What a helical minibinder needs on a greasy, charge-flecked helical surface

The target is a DUF882 domain-containing protein, known from a marine sediment metagenome. The site is mostly helical and poses a mixed problem: leucines, isoleucines, valines and tyrosines want to be covered by nonpolar side chains, while acidic and basic residues scattered among them want partners of opposite charge. A binder has to satisfy both at once. Every structure here is a computed model, and whether an edit helps, hurts or changes nothing was also decided by computation, not by experiment.

Target sequence: MTEEQYKGLSNFGWNERDIKGRLLRDQIDRISNHFIKRLDLAITDAKQYHGRREGQFIVYDFTLDRHNPDGYHPRGRAADGAFRGLGFLESYIIIDRWRLGGFGIYPHTQPDRIIHIDNRGSFRASRWVRTKTEYKYDPIFFYEQLVFNRLLSD
Starting binder, 88 residues: MSDDDDSEDERARKYRKLIRGVKRYLRQSDDEETRRELKELLRRLEEALERDDPGSPVVVDLVLRLLFLLFRQNPRAYDEIVEEAKRS

Computed backbone of the complex, before any changes:
């Protein structure tokens, strides 16, 4: 994306940093404009449910952490992070509305509630749970974990 | 008794608390379409809890549909109802 496109985002400031202090604007040339605009809209949606201090997306990574080179992160089409004040279930409800095709939850990262979001498209849509030891793609387990983490766990 | 049996009893208890919270919310709501949709999901969930284990895919699906609808319609009521259902 270009600097002008980045400056047009509502929920990412010019000096925005990820959780490790890395400037997001230093990644602009790697980040897909289509992906981040959809994520930006999802953050605006999230903020409508809990006010301005809630729903902000805390970025853990876009393109800089070590990832599968054929994956969506190196292509600027994925983000790892968390919606402030939202659990996995609320985050899923919001992200699913915006046709962001890849969505993973990372319950072993509690209390951080880290999720993965990408725009792999509806035909390749994927949902998973990363346990402490493995990735699980079973849709029944994914939905059960959304309920479990919201109602059954502390 | 196994840990699975205890987990299913706890799950059923929390789902019934969730159902009670939503029923209380419905008595206060004046949106007729909201009331109708939530009432139908509650009816189906109560019926499913009598027929199926609380951990079954049918029950989980109905709980998710109920929570999705509630969150989209009134996130503050959603928060209150869910937090009450979590409480022991």
């Amino acid at each position: 994306m270009t600097e002008e496109q980045y400056k047009g985002l509502s929920n990412f400031g010019w000096n925005e940093r990820d959780i490790k202090g890395r400037l997001l604007r230093d990644q602009i040339d790697r980040i897909s404009n289509h992906f981040i605009k959809r994520l930006d809209l999802a953050i605006t949606d999230a903020k409508q449910y809990h006010g301005r201090r809630e729903g902000q997306f805390i970025v853990y990574d876009f393109t800089l952490d070590r990832h599968n080179p054929d994956g969506y992160h190196p292509r600027g089409r994925a983000a790892d992070g968390a919606f402030r004040g939202l659990g996995f279930l609320e985050s899923y409800i919001i992200i699913d509305r915006w046709r962001l095709g890849g969505f993973g939850i990372y319950p072993h990262t509690q209390p951080d509630r880290i999720i993965h979001i990408d725009n792999r498209g509806s035909f390749r849509a994927s949902r998973w749970v990363r346990t402490k030891t493995e990735y699980k793609y079973d849709p029944i387990f994914f939905y059960e974990q959304l309920v479990f983490n919201r109602l059954l766990s502390d | 008794m196994s840990d699975d049996d205890d987990s299913e009893d706890e799950r059923a208890r929390k789902y019934r608390k969730l159902i009670r919270g939503v029923k209380r919310y419905l008595r206060q709501s004046d949106d007729e379409e909201t009331r109708r949709e939530l009432k139908e999901l509650l009816r189906r969930l109560e019926e499913a809890l009598e027929r199926d284990d609380p951990g079954s895919p049918v029950v989980v699906d109905l709980v998710l549909r109920l929570l999705f609808l509630l969150f989209r319609q009134n996130p503050r009521a959603y928060d209150e109802i869910v937090e009450e259902a979590k409480r022991s």

In the starting model, three binder helices meet the target. Helix 1 brings R11, K14 and Y15 to the target's E144, V147, L151 and L152. Helix 3 lays a nonpolar stripe, from P57 to F71, along I140, Y143, V147, L89 and I93. Helix 4 adds Y78, D79 and E83 around the target's E90 and R150. This is the first template.

Trial 1. Q: Assuming the R11Q, L18Y, K86Q variant were built, would it beat the template at binding the target? On the binder, R11 forms a salt bridge with target E144 and covers L152, L18 only grazes L151, and K86 rests on L151 with its charge near R150's.
A: Probably not; it is predicted to fall far short. The model finds no dependable placement for it. R11Q gives up the charge that pairs with E144, a plausible cost, but the edits can't be separated.

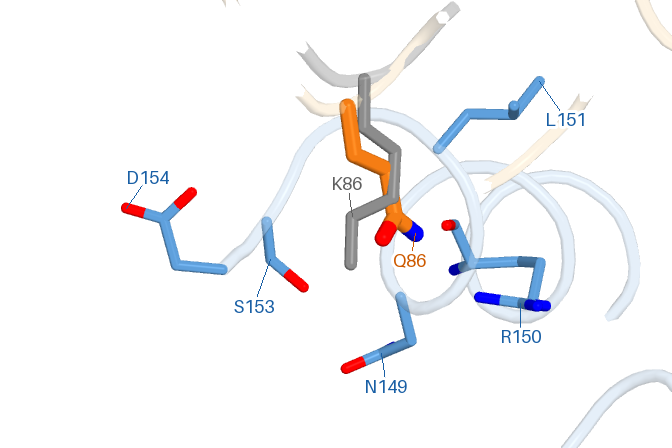
Binder edit K86Q laid onto the earlier pose, old side chain gray, new one orange, with target N149, R150, L151, S153 and D154 in blue. These views use one predicted model apiece and draw its polar contacts as dashes; the discussion ignores those that don't recur across predictions.

Trial 2. Q: Any binding benefit from L64A, P75T, Y78N? L64 sits against the target's Y143 and V147, P75 against Y49, and Y78 against E90, with hydrogen bonds to E90 and R150.
A: None. It's a large predicted liability, with no reliable pose. L64A shrinks a nonpolar contact and Y78N removes an aromatic ring, so either may contribute.

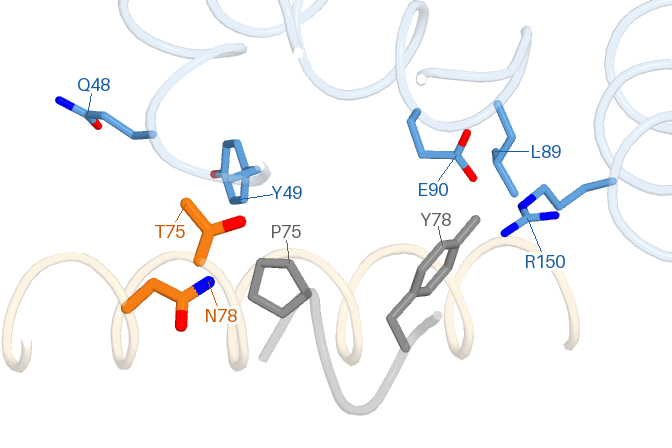
Binder edits Y78N and P75T laid onto the earlier pose, with target Q48, Y49, L89, E90 and R150.

Trial 3. Q: I'm deciding whether to order the P57E, F71K variant of this binder. Does it bind the target better or worse than the template? P57 touches I140; F71 nestles among Y49, E90, I93 and I94.
A: Worse; predicted binding drops sharply, and the pose can't be trusted. Both edits put a charge against nonpolar target residues, a likely penalty even with E90 near position 71.

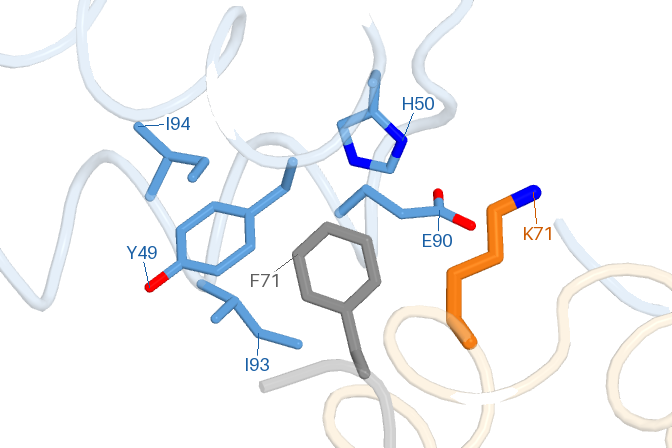
Binder edit F71K, with target Y49, H50, E90, I93 and I94.

Trial 4. Q: Report the expected binding outcome of F71Y, A85I relative to the template. F71 covers Y49, E90, I93 and I94, while A85 just brushes L151.
A: Likely impaired. In the model Y71 hydrogen-bonds to H50 and still covers E90, I93 and I94, but leaves Y49; I85 now rests on L151. Elsewhere, R72 leaves I93, Y78 loses its hydrogen bond to R150, and E83 loses its salt bridge there. The new hydroxyl may suit this largely nonpolar spot poorly.

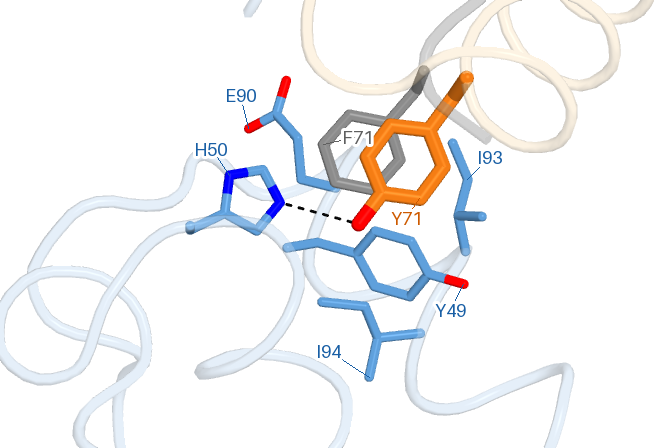
Binder edit F71Y, made alongside A85I, with target Y49, H50, E90, I93 and I94.

Trial 5. Q: Is F68M, F71V, E83D expected to increase the affinity of the binder for the target? F68 covers L89, Y92 and I93, F71 covers Y49, E90, I93 and I94, and E83 pairs with R150.
A: No; a large decrease is expected. M68 keeps only I93 and V71 only Y49, while D83 keeps the salt bridge. D79 gains a salt bridge with R52 but lies near the like-charged E90, and R72 leaves I93. Losing two aromatic rings probably costs more than the new charge pair returns.

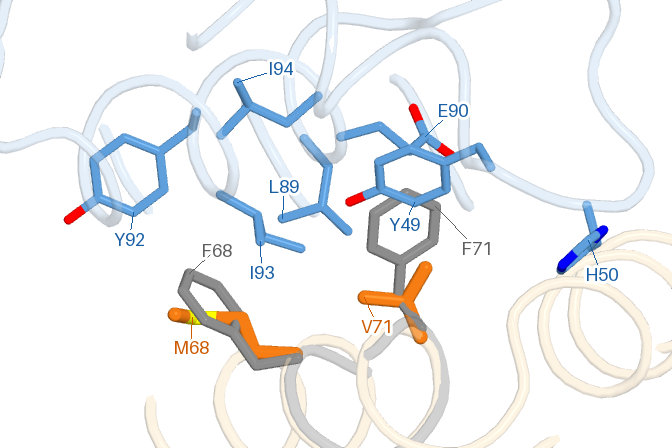
Binder edits F71V and F68M, with target Y49, H50, L89, E90, Y92, I93 and I94.

Trial 6. Q: Is it true, as my colleague thinks, that the F71Y, K86S variant of the binder binds the target more poorly than the template? F71 covers Y49, E90, I93 and I94; K86 lies on L151, close to R150's like charge.
A: Yes, the prediction sides with your colleague. Y71 again bonds to H50 and keeps E90 and I93, but not Y49 or I94. S86 still touches L151 and removes the like charge. R72 leaves I93, and Y78 loses its hydrogen bond to R150. A polar hydroxyl near I93 and I94 is again the likelier problem.

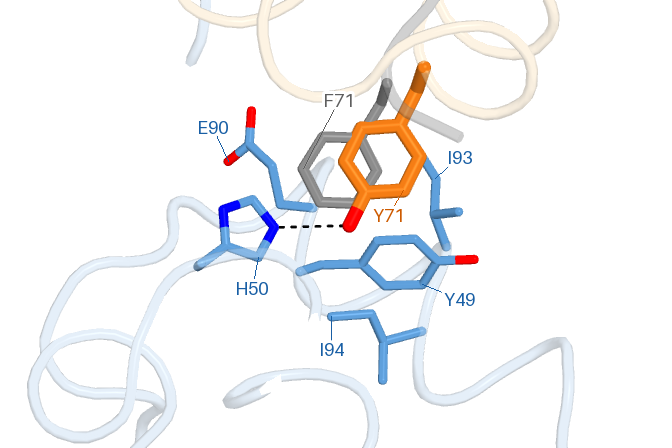
Binder edit F71Y, made alongside K86S, with target Y49, H50, E90, I93 and I94.

Trial 7. Q: Assuming the P57D, L64Q, F71V variant were built, would it beat the template at binding the target? P57 touches I140, L64 touches Y143 and V147, and F71 covers Y49, E90, I93 and I94.
A: Probably not; it is predicted to fall short. D57 touches nothing steadily, and Q64 meets V147 and F148. V71 covers L89 and I93, and its backbone hydrogen-bonds to Y49. Y15, V60 and V63 shift onto F148, with Y15 and V63 leaving V147, and L67 loses L89. Swapping nonpolar bulk for polar or smaller groups probably loosens the fit.

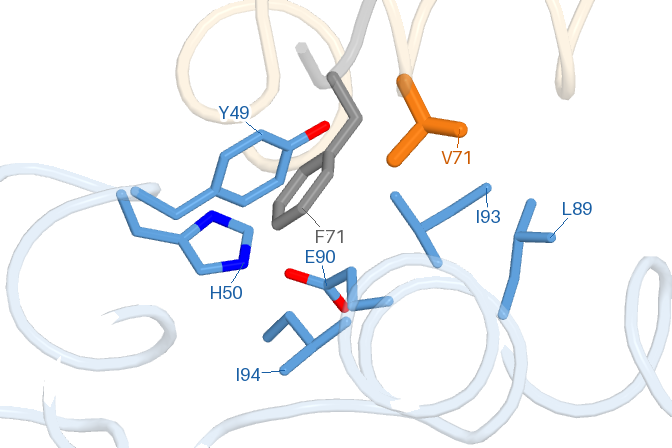
Binder edit F71V, with target Y49, H50, L89, E90, I93 and I94.

Trial 8. Q: Any binding benefit from Y15F, L64F, Y78R? Y15 lies on V147 and L151, L64 on Y143 and V147, and Y78 on E90, with hydrogen bonds to E90 and R150.
A: None; a severe liability is predicted, without a credible pose. Y78R brings a positive charge toward R150, which may repel it, though E90 could attract it. L64F may also be too bulky.

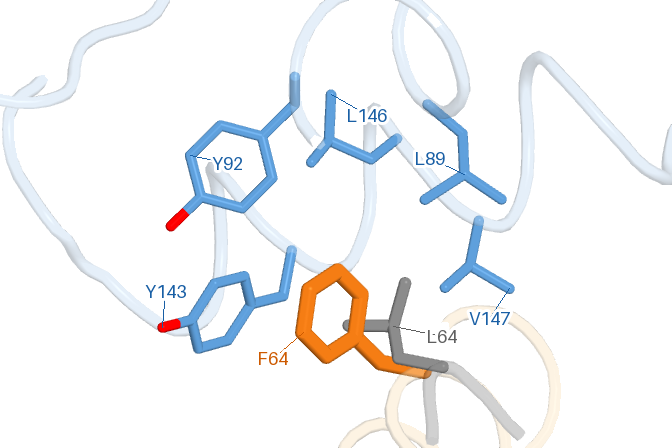
Binder edit L64F, with target L89, Y92, Y143, L146 and V147.

Trial 9. Q: I'm deciding whether to order the L67W, D79M variant of this binder. Does it bind the target better or worse than the template? L67 covers L89, and D79 forms a salt bridge with R150.
A: Worse; predicted binding falls heavily, and the model offers no pose to rely on. D79M gives up a charge that pairs with R150, a likely loss, while the much larger W67 may not fit.

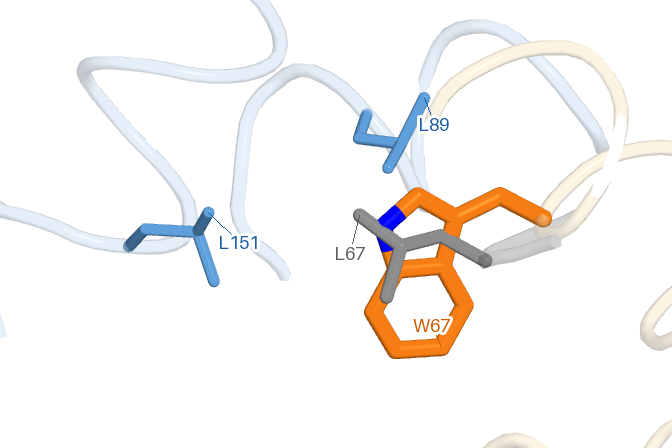
Binder edit L67W, with target L89 and L151.

Trial 10. Q: Report the expected binding outcome of V60Y, V63L relative to the template. V60 touches Y143 and E144, and V63 touches V147.
A: Likely impaired. Y60 trades Y143 for V147 while keeping E144, and L63 stays on V147. F68 leaves L89, and Y78 loses its hydrogen bond to R150. The extra bulk of Y60 may disturb the packing nearby.

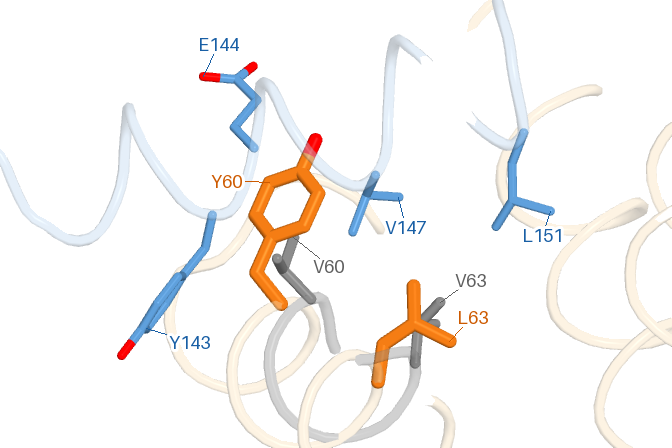
Binder edits V60Y and V63L, with target Y143, E144, V147 and L151.

Trial 11. Q: Is D61V, V82T expected to increase the affinity of the binder for the target? D61 has no steady contact, and V82 rests on R150 and L151.
A: Yes, an increase is expected. V61 now covers Y143, and T82 keeps both its neighbors while adding a hydrogen bond to R150. F68 reaches D96 but leaves L89, R72 gains a salt bridge with D96, and Y78 gains L89 but loses its hydrogen bond to R150. A nonpolar residue facing Y143 and a small polar one beside R150 both make sense, though their shares are unknown. V61 and T82 carry forward in the new template.

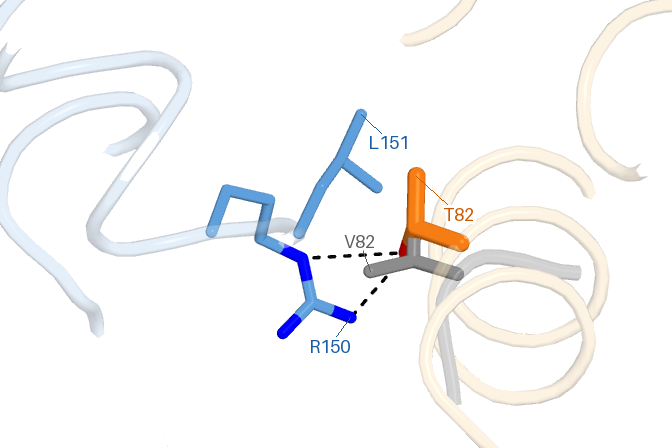
Binder edit V82T, with target R150 and L151.

Trial 12. Q: Is it true, as my colleague thinks, that the K14F, P75Y, Y78Q variant of the binder binds the target more poorly than the template? K14 lies on L152, P75 on Y49, and Y78 on L89, E90 and R150, with a hydrogen bond to E90.
A: Yes, and by a wide margin in the prediction, which gives no dependable pose. Y78Q keeps polarity but loses the aromatic ring, one plausible cause among the edits.

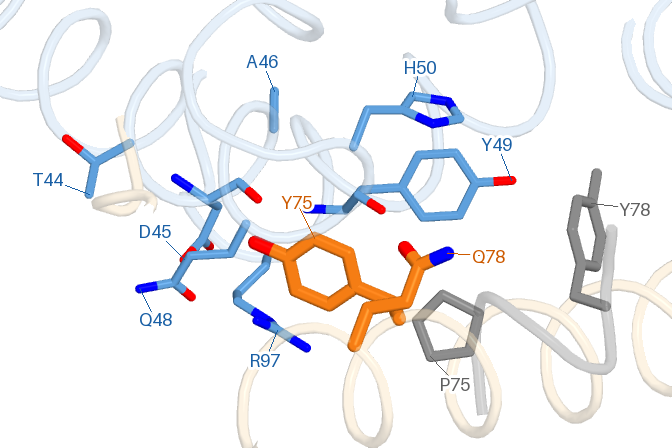
Binder edits Y78Q and P75Y laid onto the earlier pose, with target T44, D45, A46, Q48, Y49, H50 and R97.

Trial 13. Q: Assuming the F71Y, Y78H variant were built, would it beat the template at binding the target? F71 covers Y49, E90, I93 and I94; Y78 covers L89, E90 and R150 and hydrogen-bonds to E90.
A: Probably not; it is predicted to fall far short, with its placement unresolved. H78 is smaller than tyrosine and Y71 adds polarity near the isoleucines, so both may hurt.

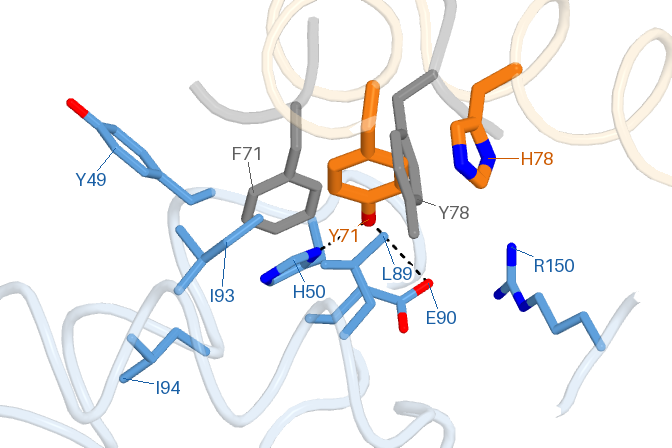
Binder edits F71Y and Y78H, with target Y49, H50, L89, E90, I93, I94 and R150.

Trial 14. Q: Any binding benefit from L18R, F71Y, R72N? L18 grazes L151, F71 covers Y49, E90, I93 and I94, and R72 lies on I93 and pairs with D96, despite R97's like charge nearby.
A: None. It's a large predicted liability, and no pose holds up. R72N removes the charge that pairs with D96, a likely cost, but not one that can be isolated.

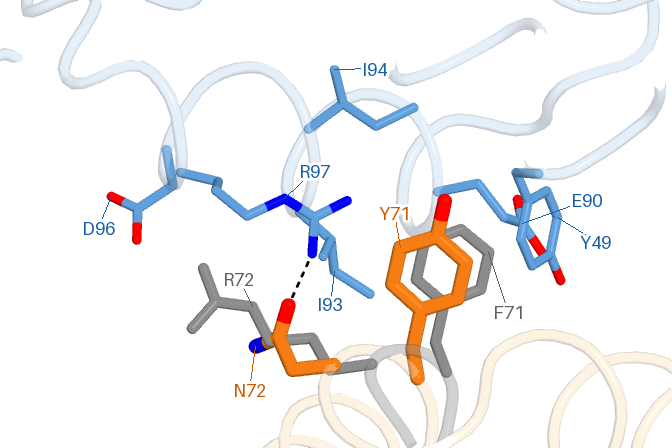
Binder edits F71Y and R72N, with target Y49, E90, I93, I94, D96 and R97.

Trial 15. Q: I'm deciding whether to order the L18R, L67V, Y78F variant of this binder. Does it bind the target better or worse than the template? L18 grazes L151, L67 covers L89 and L151, and Y78 covers L89, E90 and R150 with a hydrogen bond to E90.
A: Worse; a steep drop is predicted, again without a trustworthy pose. F78 keeps the ring but cannot make the side-chain hydrogen bond to E90, and V67 is smaller than leucine. Either could matter.

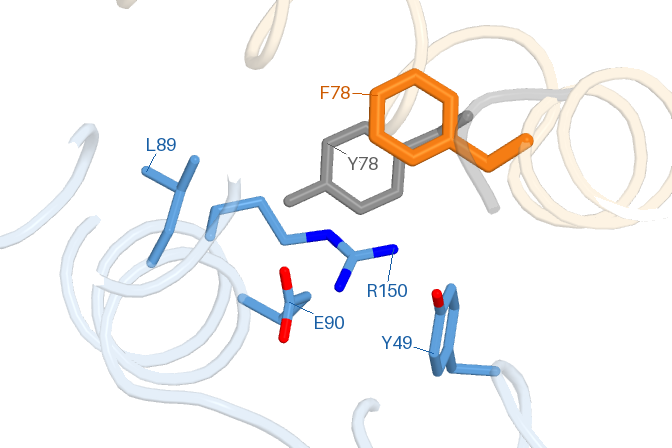
Binder edit Y78F laid onto the earlier pose, with target Y49, L89, E90 and R150.

Trial 16. Q: Report the expected binding outcome of R11Y, D79L, T82E relative to the template. R11 covers L152, D79 touches and hydrogen-bonds to Y49, and T82 touches R150 and L151, with a hydrogen bond to R150.
A: Likely much impaired, with no firm pose. D79L cannot keep the side chain's polar role, a possible cause. T82E should attract R150, so simple charge pairing doesn't explain the loss.

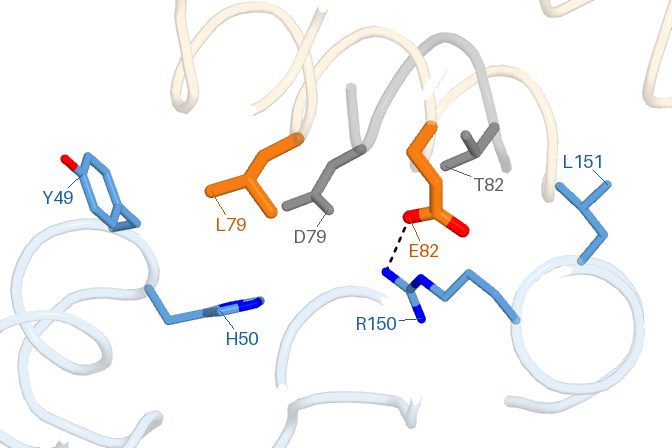
Binder edits T82E and D79L, with target Y49, H50, R150 and L151.

Trial 17. Q: Is F68W, R72K, Y78K expected to increase the affinity of the binder for the target? F68 covers Y92, I93 and D96, R72 lies on I93 and pairs with D96, and Y78 covers L89, E90 and R150 while hydrogen-bonding to E90.
A: No; a large decrease is expected, and the pose is unreliable. R72K keeps its charge, so the likelier trouble is Y78K, which loses the ring and brings a positive charge toward R150, or the bulk of W68.

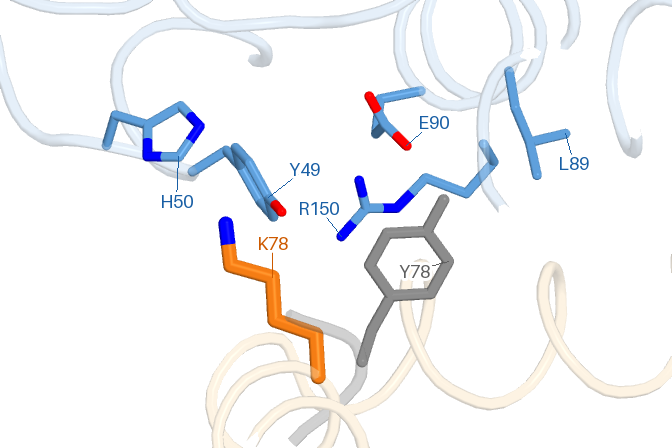
Binder edit Y78K laid onto the earlier pose, with target Y49, H50, L89, E90 and R150.

Trial 18. Q: Is it true, as my colleague thinks, that the V60I, F68I, E83D variant of the binder binds the target more poorly than the template? V60 touches Y143 and E144, F68 touches Y92, I93 and D96, and E83 pairs with R150.
A: No, it is predicted to bind more strongly. I60 keeps both contacts, I68 keeps only I93, and D83 keeps the salt bridge. F71 leaves I94, and R72 loses its salt bridge with D96. The contact changes don't explain the gain; slightly more nonpolar bulk at I60 may help. All three edits join V61 and T82 in the template.

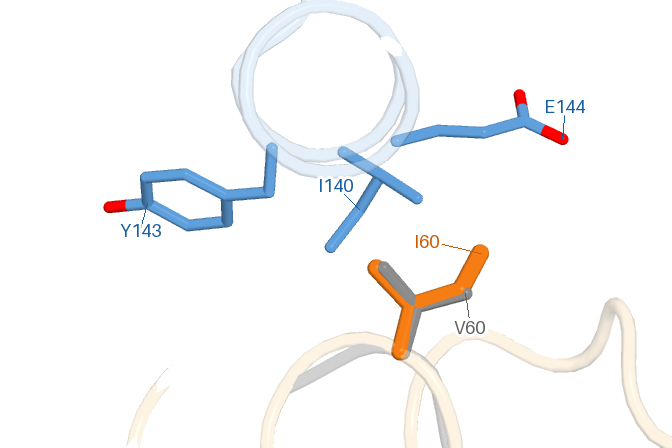
Binder edit V60I, with target I140, Y143 and E144.

The last template is the overall best, with a large predicted improvement over the starting design and a confidently modelled interface. It carries V60I, D61V, F68I, V82T and E83D.

Final binder: MSDDDDSEDERARKYRKLIRGVKRYLRQSDDEETRRELKELLRRLEEALERDDPGSPVVIVLVLRLLILLFRQNPRAYDEITDEAKRS

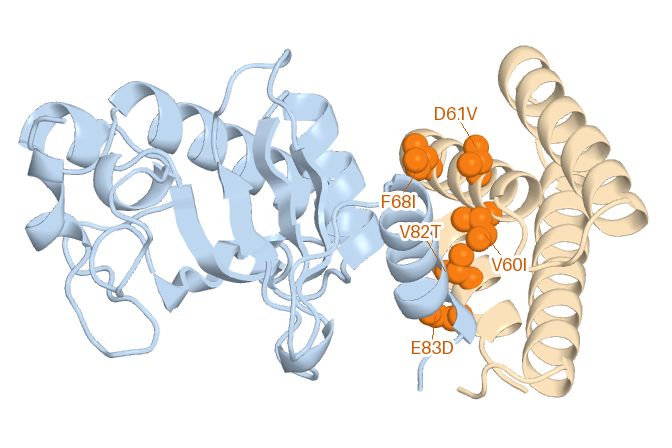
The whole final complex, target pale blue and binder pale orange, with the side chains that differ from the start as orange spheres.

What does this target want from a binder? The predictions favor a nonpolar stripe on helix 3. Position 60 suits a branched aliphatic side chain against Y143, and position 61 appears to gain from valine there. Leucines at 64 and 67 cover Y143, V147, L89 and L151; smaller, bulkier or polar replacements appear only in losing sets. Phenylalanine at 71 has the broadest support: tyrosine, valine and lysine all lose there, with varied partners. Position 68 is less clear, since isoleucine sits in a winning set, while methionine and tryptophan sit in losing ones.

On helix 4, tyrosine at 78 joins an aromatic ring to a hydrogen bond with E90, and every set that replaces it loses badly, though never alone. Threonine at 82 suits R150 and L151. An acid at 83 pairs with R150, and aspartate appears in both a losing and a winning set, so it is tolerated rather than proven helpful. On helix 1, keeping R11 near E144 looks prudent. The predictions advise against charges facing I140 or the isoleucines, new positive charge near R150, and loss of the ring at 71 or 78. Since most edits came in groups, these are leanings to test one edit at a time.